# Editing an antibody Fv against a bacterial DUF4242 domain-containing protein

Target sequence: MPTFMIVRDIPGASAMTEEQASQTVAMSEGTLTAMRGEGKDIAQERSFVVGDNIFCVYNASSAELIHEHSKRTGIPLTSVREVAGEIQHDTSGY

Starting Fv, numbered sequentially along each chain: VH: QVQLQQPGAELVRPGASVKLSCKASGYTFTNYNMNWFKQRPDQGLEWIGRILIALNYVHYNQKFKDKAILTVDRSSSTAYMQLSSLTSEDSAVYYCTRMDLADSDVELEDYWGQGTSVTVSS VL: DVVMTQTPLSLPVSLGDQASISCRSSQTLLDEYGDEDLHWYLQKPGQSPKLLIYKASERESGVPDRFSGSGSGTDFTLKISRVEAEDLGVYFCSQYDITSATFGGGTKLEIK

Predicted complex (target, then binder):
Amino acid sequence: MPTFMIVRDIPGASAMTEEQASQTVAMSEGTLTAMRGEGKDIAQERSFVVGDNIFCVYNASSAELIHEHSKRTGIPLTSVREVAGEIQHDTSGY
Amino acid sequence: QVQLQQPGAELVRPGASVKLSCKASGYTFTNYNMNWFKQRPDQGLEWIGRILIALNYVHYNQKFKDKAILTVDRSSSTAYMQLSSLTSEDSAVYYCTRMDLADSDVELEDYWGQGTSVTVSS
Amino acid sequence: DVVMTQTPLSLPVSLGDQASISCRSSQTLLDEYGDEDLHWYLQKPGQSPKLLIYKASERESGVPDRFSGSGSGTDFTLKISRVEAEDLGVYFCSQYDITSATFGGGTKLEIK
């Protein structure tokens, strides 16, 4: 299943309280759960809050599902790009 | 049932501020957005802004960014709009609304409060 | 910003007439998924707006089939095949997305 890198520009993202972050997760995952119940292949893998941005890694059968999730939730979507691959260093000697 | 409850009327003096409420029920408040609109008989509907409640993310119409402040109280599932420095141009009906954003696979749902009539009089 | 222009501003009719209302946007409302993000609302006196048509042509649940929407890009039309008394009021076209919402100026459907 393809992997997508998502950028969301959200002023104040790094200032979210634990409660706000938990409610954001519940809102976003609630929509993803509904989409999966409709037979759509989409899941959040991980997300990183960096400054005024949230960077998300999703697995989905198409980029259209990523756009649908953002449209249904209202969460800003700045860009969606398919991940071409992963580059991994060996740091086991460190 | 989704309901958005607004007080029916507010009478205020020029130069004052007013804080309008919108009590939500029948759904998980933090899972959705809240929009506010201004309606005068001669100007149709003007969008003031939208708050995405979980993220506390507010997008304002630039026309209203110095007039309106959108906030929420999550514990009471209530959205608020504070209007400042009121003039007769602020006399209008103000609606809160949950406008679900549509896509091709989902029927559009939106829900409107009944509106609060604000009268600014000297 | 998207500007929405409705014509006519007032549409006097007799009950049973056909009615046609136009909406023009300042930019295309066709999104990247092929959806026309144009919606139609009816506001009856003393009431909040109610959604009738979404995505240019899809009727909301409970809306009679005498209402139909059509159009694409920047030009859209709402038609009422046989006007009934319950259809009277002000019709708005609208668009909205994550960052904004815009309503047209309205068309008042009223008895001659």
């Amino acid at each position: 299943m393809p992997t997508f890198m998502i950028v969301r520009d959200i002023p104040g993202a790094s200032a979210m309280t634990e409660e706000q972050a938990s409610q954001t997760v519940a809102m976003s995952e609630g929509t993803l759960t509904a989409m999966r119940g409709e037979g759509k292949d989409i899941a959040q893998e991980r997300s990183f809050v960096v400054g005024d941005n949230i960077f998300c890694v999703y697995n989905a059968s198409s980029a259209e599902l990523i756009h649908e999730h953002s449209k249904r939730t209202g969460i800003p979507l700045t860009s969606v790009r398919e991940v071409a691959g992963e580059i991994q260093h060996d740091t086991s000697g460190y | 049932q989704v309901q958005l409850q607004q007080p029916g009327a507010e009478l205020v003096r020029p130069g004052a501020s007013v804080k309008l409420s919108c009590k939500a029920s029948g759904y998980t408040f933090t899972n959705y957005n809240m929009n506010w609109f201004k309606q005068r008989p001669d100007q149709g509907l003007e969008w003031i802004g939208r708050i995405l409640i979980a993220l506390n993310y507010v997008h304002y119409n630039q026309k209203f960014k110095d007039k309106a402040i959108l906030t929420v109280d999550r514990s009471s599932s209530t959205a608020y709009m504070q209007l400042s420095s009121l003039t007769s141009e602020d006399s209008a009906v103000y609606y809160c609304t949950r406008m679900d954003l549509a896509d091709s696979d989902v029927e559009l749902e939106d829900y409107w409060g009944q509106g609060t009539s604000v009268t600014v009089s000297s | 910003d998207v500007v929405m222009t409705q014509t006519p501003l007032s549409l006097p009719v007799s009950l049973g007439d056909q009615a046609s209302i136009s909406c023009r946007s300042s930019q295309t409302l066709l999104d990247e998924y092929g959806d026309e993000d144009l919606h139609w609302y009816l506001q009856k006196p003393g009431q909040s707006p109610k959604l009738l048509i979404y995505k240019a042509s899809e009727r909301e649940s409970g809306v009679p089939d005498r209402f139909s929407g059509s159009g694409s890009g920047t030009d859209f039309t709402l038609k009422i095949s046989r006007v009934e008394a319950e259809d009277l009021g002000v019709y708005f076209c609208s668009q909205y997305d994550i960052t904004s919402a815009t309503f047209g100026g309205g068309t008042k459907l009223e008895i001659k």

All structures here were modeled and all binding outcomes calculated, not measured.

## Heavy-chain Tyr57Leu + Asp103Leu

Predicted binding was essentially unchanged. In CDR-H2, Leu57 kept the tyrosine's contact with target Pro76 but lost Ile10 and Pro11. In CDR-H3, Leu103 removed a negative charge near target Glu68 and packed against Lys71 and Arg72. Loss and gain may have canceled, and the starting design remained the parent.

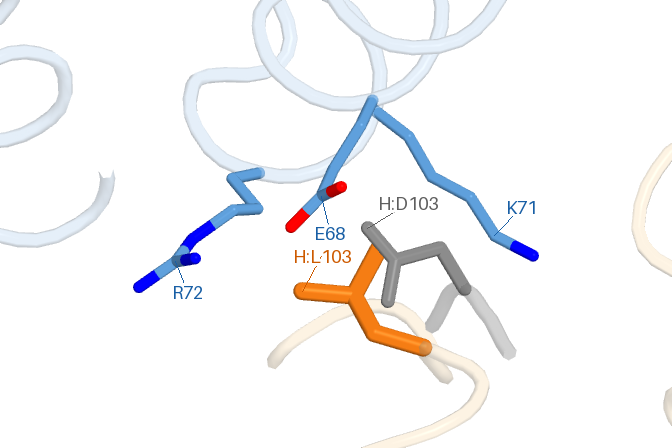
Heavy-chain Asp103Leu near target Glu68, Lys71 and Arg72, with the old side chain gray, the new one orange and target residues blue. Only one of the repeated predictions is pictured each time, with dashes for its possible hydrogen bonds; the discussion ignores those that don't recur across predictions.

## Heavy-chain Asp105Leu + light-chain Asp37Thr

The calculation rated this mutant about level with the parent. Heavy-chain Leu105 gave up a salt bridge to target Lys40, escaped a like charge at Glu68 and rested on Glu38. Light-chain Thr37, in CDR-L1, lost the aspartate's salt bridge to target Lys71. Neither bridge appeared essential.

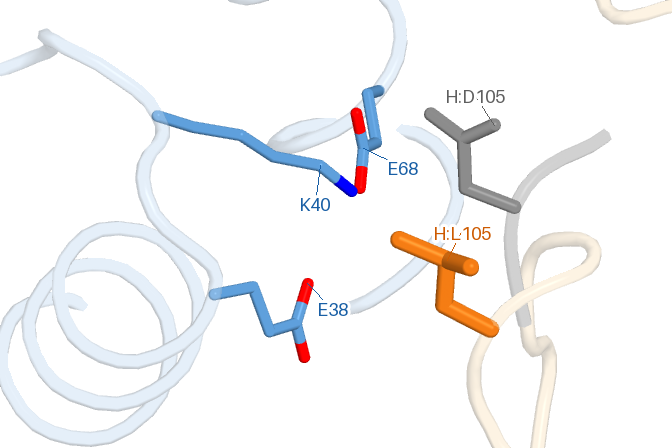
Heavy-chain Asp105Leu with target Glu38, Lys40 and Glu68.

## Heavy-chain Leu52Trp + Leu101Met

Predicted binding was sharply reduced, and the complex could not be modeled reliably. Leu52 had lain against target Met27 and Ile75, and Leu101 against Lys71. The bulky indole may have fitted poorly, though either edit could have been responsible.

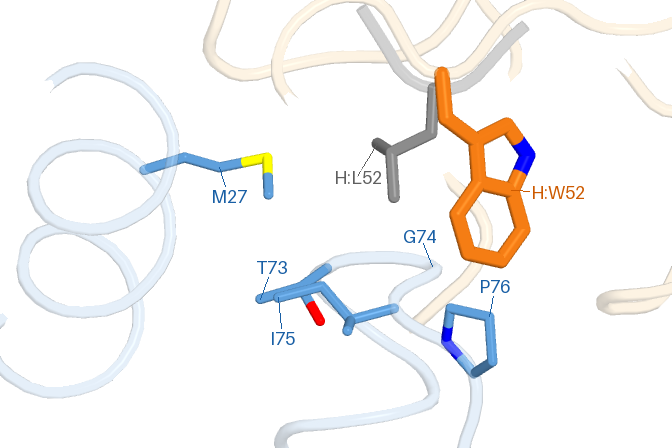
Heavy-chain Leu52Trp with target Met27, Gly74, Ile75 and Pro76.

## Heavy-chain Leu52Phe + Asp103Ser

This mutant was a poorer predicted binder. Phe52 exchanged target Met27 and Ile75 for Gly74, which light-chain Ile98 no longer contacted. Ser103 replaced repulsion from target Glu68 with a hydrogen bond, so the lost hydrophobic packing seemed the likelier cost.

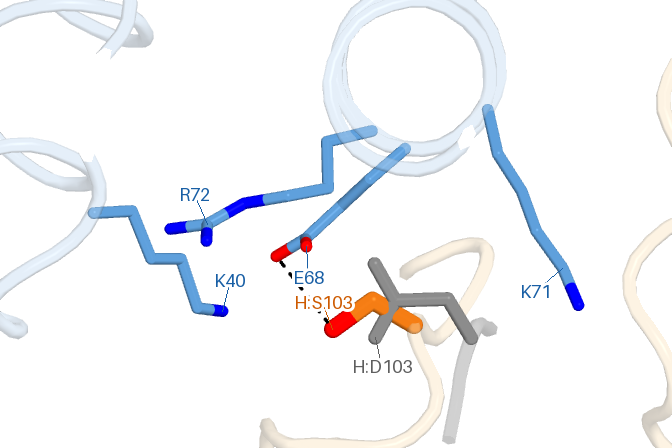
Heavy-chain Asp103Ser with target Lys40, Glu68, Lys71 and Arg72.

## Heavy-chain Thr30Gln + light-chain Asp35Tyr

The calculation disfavored this pair. In CDR-H1, Gln30 met target Gln23 as threonine had. Light-chain Asp35 had grazed target Lys71, whereas Tyr35 found no lasting partner. Heavy-chain Ala54 also lost target Gln23, and light-chain Asp37 its salt bridge, leaving nothing gained in return.

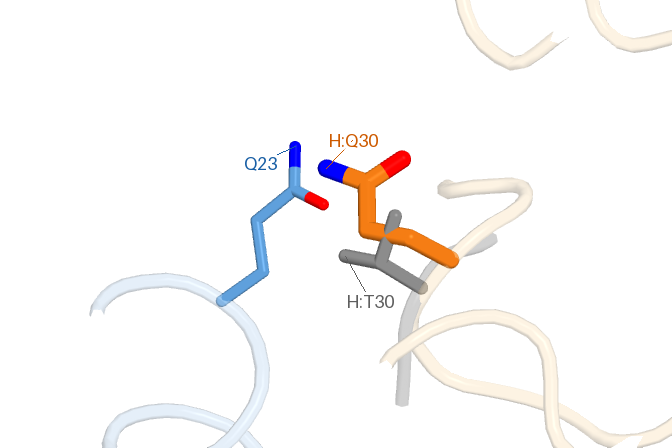
Heavy-chain Thr30Gln beside target Gln23.

## Heavy-chain Leu55Met + light-chain Asp37Tyr

Predicted binding improved. Heavy-chain Met55 retained target Ile10, Thr24 and Ile75 and also reached Met16, as suits a longer, flexible hydrophobic side chain. Light-chain Tyr37 replaced the salt bridge to target Lys71 with packing and a hydrogen bond. Heavy-chain Asn33 gained a hydrogen bond to the target Thr73 backbone, while heavy-chain Ala54 lost its backbone bond to Thr24. Both edits were carried forward in the new parent.

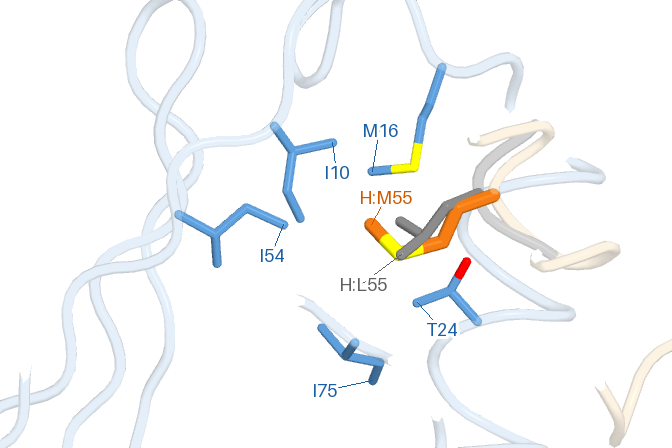
Heavy-chain Leu55Met among target Ile10, Met16, Thr24 and Ile75.

## Heavy-chain Leu52Trp + light-chain Tyr37Ser

This mutant was a far poorer predicted binder, with no dependable docking arrangement. It put bulk where heavy-chain Leu52 had met target Met27 and Ile75, and removed the light-chain ring lying against Lys71. The two effects could not be separated.

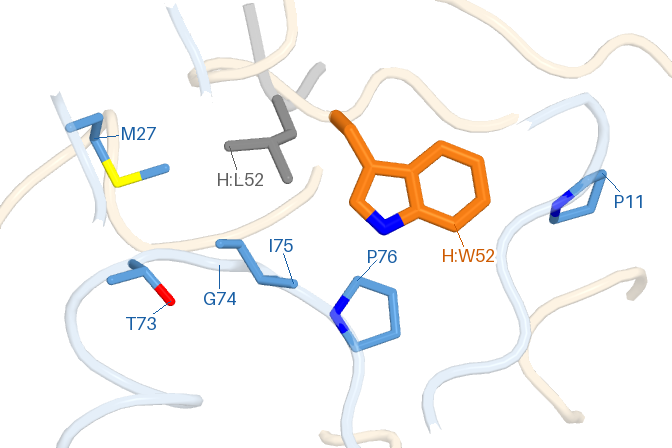
Heavy-chain Leu52Trp with target Met27, Gly74, Ile75 and Pro76.

## Heavy-chain Ala54Met + Ser104Arg

These edits were strongly disfavored, and the modeled placement became uncertain. Ala54 had sat against the target helix at Gln23 and Thr24, perhaps with little room to grow. Ser104 had skimmed target Lys40, which might repel an arginine.

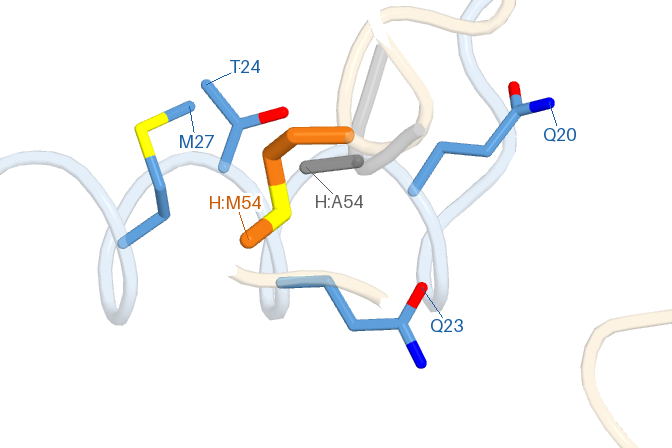
Heavy-chain Ala54Met, laid onto the parent's pose, with target Gln20, Gln23, Thr24 and Met27.

## Heavy-chain Leu52Phe + Asn56Asp

Predicted binding fell steeply, leaving no trustworthy complex to inspect. Asp56 added charge where asparagine had only brushed target Gln20. An aromatic replacement for Leu52, beside target Met27 and Ile75, was again a suspect.

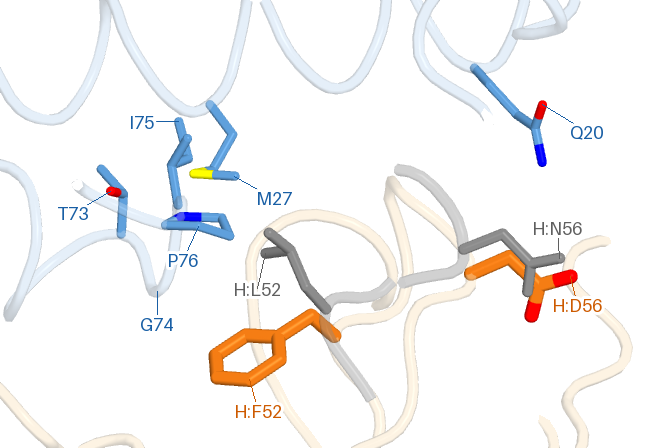
Heavy-chain Leu52Phe + Asn56Asp with target Gln20, Met27 and Ile75.

## Heavy-chain Leu101Tyr + Val106Leu

This mutant was a better predicted binder. Val106 had scarcely reached target Glu38, but Leu106 packed on Lys71 and Arg72, whose long carbon stems can accommodate a hydrophobic neighbor. Tyr101 touched those residues only lightly, less than leucine had touched Lys71, and heavy-chain Leu52 and Met55 lost target Ile75. The contacts pointed to Leu106, without isolating it. This mutant became the parent.

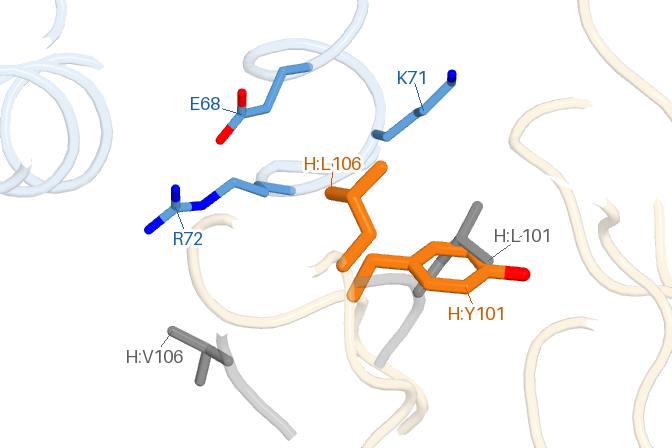
Heavy-chain Leu101Tyr + Val106Leu, with the parent laid onto the new pose, near target Glu68, Lys71 and Arg72.

## Heavy-chain Ala102Pro + Leu106Lys

Predicted binding was reduced. Pro102 lost a faint contact with target Arg72, and Lys106 left Lys71 and Arg72, plausibly through charge repulsion. Light-chain Asp31 and Tyr37 also lost their polar bonds to target Lys71, although CDR-H2 gained some packing.

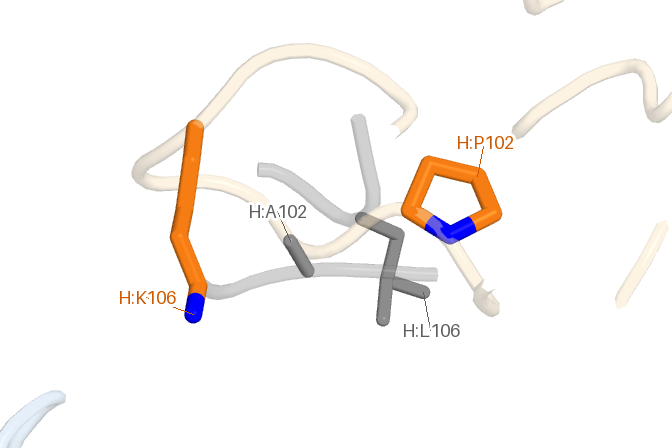
Heavy-chain Ala102Pro + Leu106Lys, with the parent laid onto the new pose and no target residue close enough to draw.

## Heavy-chain Asn56Gly + light-chain Tyr33Leu

The calculation favored this mutant. Light-chain Leu33 gave up a hydrogen bond to target His67 but extended its packing along that helix from Glu64 and His67 to Glu68. Heavy-chain Gly56 largely withdrew from target Gln20 and may have loosened its own loop.

On the heavy chain, Leu52 regained target Ile75, Ser104 met Glu38, and the Ala102 backbone hydrogen-bonded to Arg72. Heavy-chain Asn33 and light-chain Tyr37 lost their hydrogen bonds, and heavy-chain Met55 left target Thr24. Both edits passed into the new parent, their separate contributions unresolved.

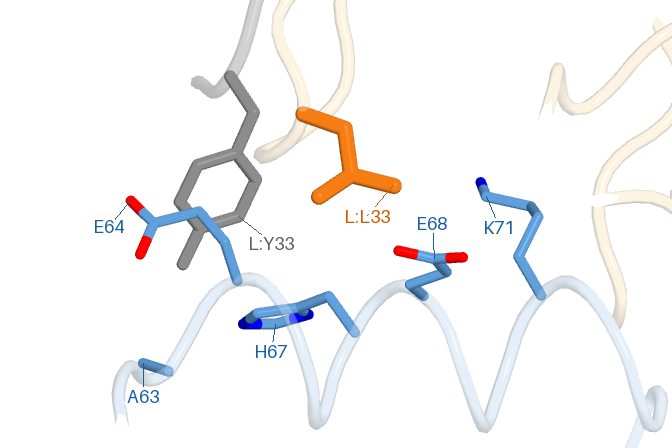
Light-chain Tyr33Leu with target Glu64, His67, Glu68 and Lys71.

## Heavy-chain Leu52Pro + Tyr101Met

Predicted binding dropped below the parent's. Pro52 no longer reached target Ile75, and Met101 only grazed Lys71 and Arg72, where tyrosine had by now settled against Lys71. Thinner packing at both sites probably contributed.

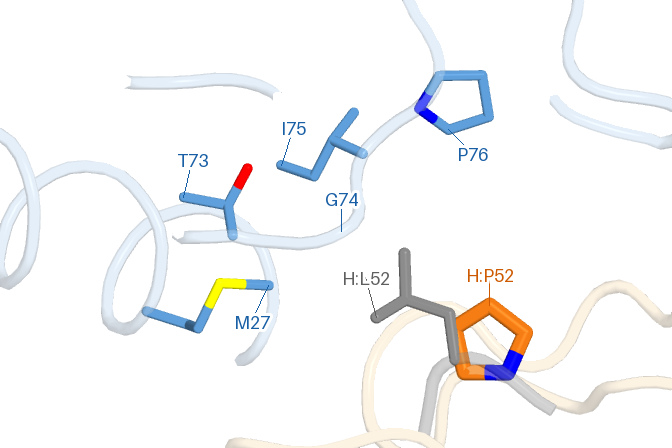
Heavy-chain Leu52Pro with target Met27, Gly74, Ile75 and Pro76.

## Heavy-chain Ala54Leu + Ser104Gln

This was a much poorer predicted binder. Leu54 added target Met27 to its Gln23 contact, and Gln104 stayed on Glu38. However, heavy-chain Thr30, Leu52 and Tyr57 lost target Gln23, Ile75 and Pro76, respectively. Extra bulk may have displaced these neighbors, but positions 54 and 104 had again grown together.

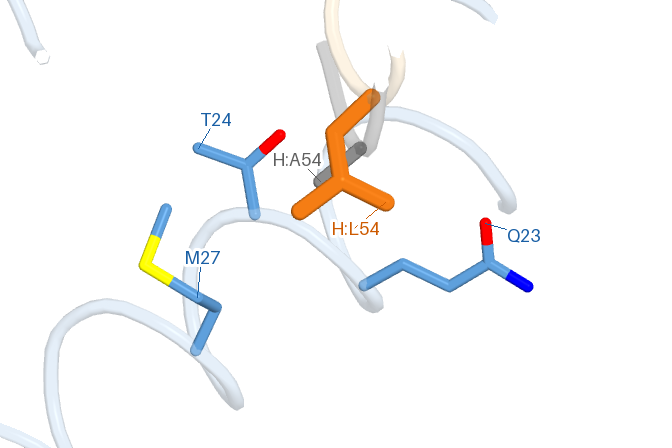
Heavy-chain Ala54Leu beside target Gln23, Thr24 and Met27.

## Heavy-chain Asn31Ile + Ala102Tyr

This pair was disfavored by the calculation. Ile31 still met target Met27, and Tyr102 preserved the backbone hydrogen bond to Arg72. Heavy-chain Ser104 lost target Glu38 while heavy-chain Asn33 regained its bond to Thr73. These small shifts did not explain the decline.

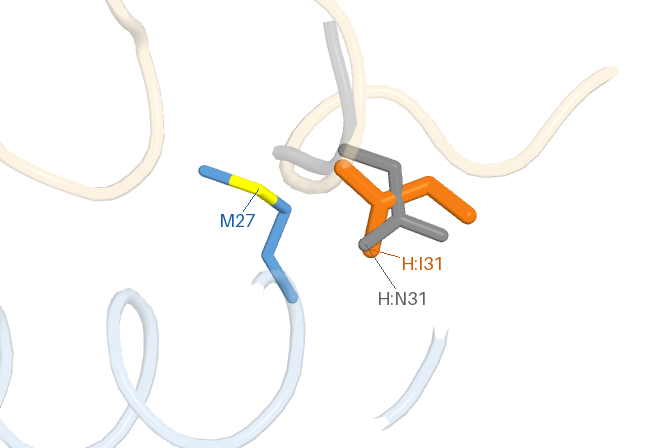
Heavy-chain Asn31Ile beside target Met27.

## Heavy-chain Leu52Trp + light-chain Leu33Phe

Predicted binding was reduced. Heavy-chain Trp52 found a place this time, contacting target Pro76 and hydrogen-bonding to the Gly74 backbone, but it left Ile75. Light-chain Phe33 kept target Glu64 and His67 and lost Glu68. Despite gains elsewhere, heavy-chain Ala102 and Ser104 lost target Arg72 and Glu38, suggesting that the rings were accommodated at the expense of CDR-H3.

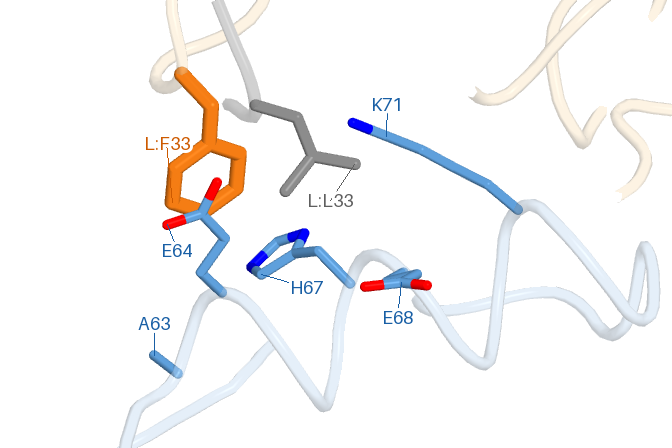
Light-chain Leu33Phe with target Glu64, His67, Glu68 and Lys71.

## Heavy-chain Met55Ile + Leu106Asn

The calculation strongly disfavored this mutant. Ile55 kept target Ile10 and added Thr24, Ile75 and a backbone hydrogen bond to Gln20, but lost Met16. Polar Asn106 abandoned target Lys71 and Arg72. Heavy-chain Ala102 lost its bond to target Arg72, and heavy-chain Asp103 approached the like-charged Glu38. Disruption of CDR-H3 seemed the likelier cause.

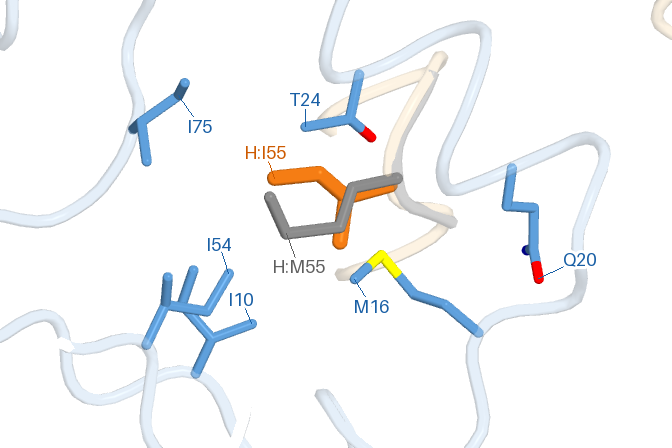
Heavy-chain Met55Ile with target Ile10, Met16, Gln20, Thr24 and Ile75.

## Heavy-chain Asp103Ser + Ser104Gly

Predicted binding stayed about the same. Position 103 remained at the fringe of the interface near target Arg72, and Gly104 traded packing on Glu38 for glancing contacts. Neither original side chain seemed to contribute much, and the parent was retained.

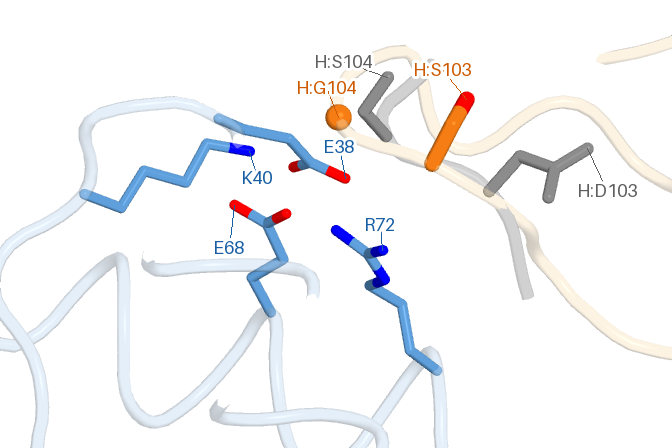
Heavy-chain Asp103Ser + Ser104Gly with target Glu38, Lys40, Glu68 and Arg72.

## The final design

The best design combined heavy-chain Leu55Met + Asn56Gly + Leu101Tyr + Val106Leu with light-chain Tyr33Leu + Asp37Tyr. It was a far better predicted binder than the starting Fv, with a confidently modeled interface.

Final sequence: VH: QVQLQQPGAELVRPGASVKLSCKASGYTFTNYNMNWFKQRPDQGLEWIGRILIAMGYVHYNQKFKDKAILTVDRSSSTAYMQLSSLTSEDSAVYYCTRMDYADSDLELEDYWGQGTSVTVSS VL: DVVMTQTPLSLPVSLGDQASISCRSSQTLLDELGDEYLHWYLQKPGQSPKLLIYKASERESGVPDRFSGSGSGTDFTLKISRVEAEDLGVYFCSQYDITSATFGGGTKLEIK

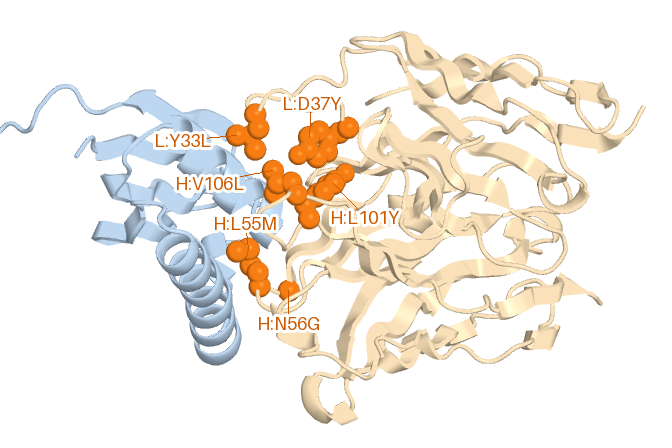
The final complex, with the target pale blue, the binder pale orange and changed side chains as orange spheres.

## What the predictions favored at this target

The favored design centered on the target helix bearing Lys71 and Arg72, treating them as packing surfaces as well as charges. Heavy-chain Tyr101 and Leu106 and light-chain Tyr37 and Ile98 supplied aromatic and aliphatic contacts, supported by the light-chain Asp31 salt bridge and the heavy-chain Ala102 backbone. Light-chain Leu33 covered target Glu64, His67 and Glu68.

On the heavy chain, the predictions favored Leu52 against target Ile75, a small Ala54 against Gln23, and a long, flexible Met55 reaching Ile10 and Met16. Gly56 followed, and Tyr57 lay across target Ile10, Pro11 and Pro76.

Mutants with aromatics or proline at heavy-chain 52, extra bulk at both 54 and 104, or lysine or asparagine at 106 were all disfavored, whereas position 103 appeared tolerant. Because every edit came with a partner, these preferences remained inferences.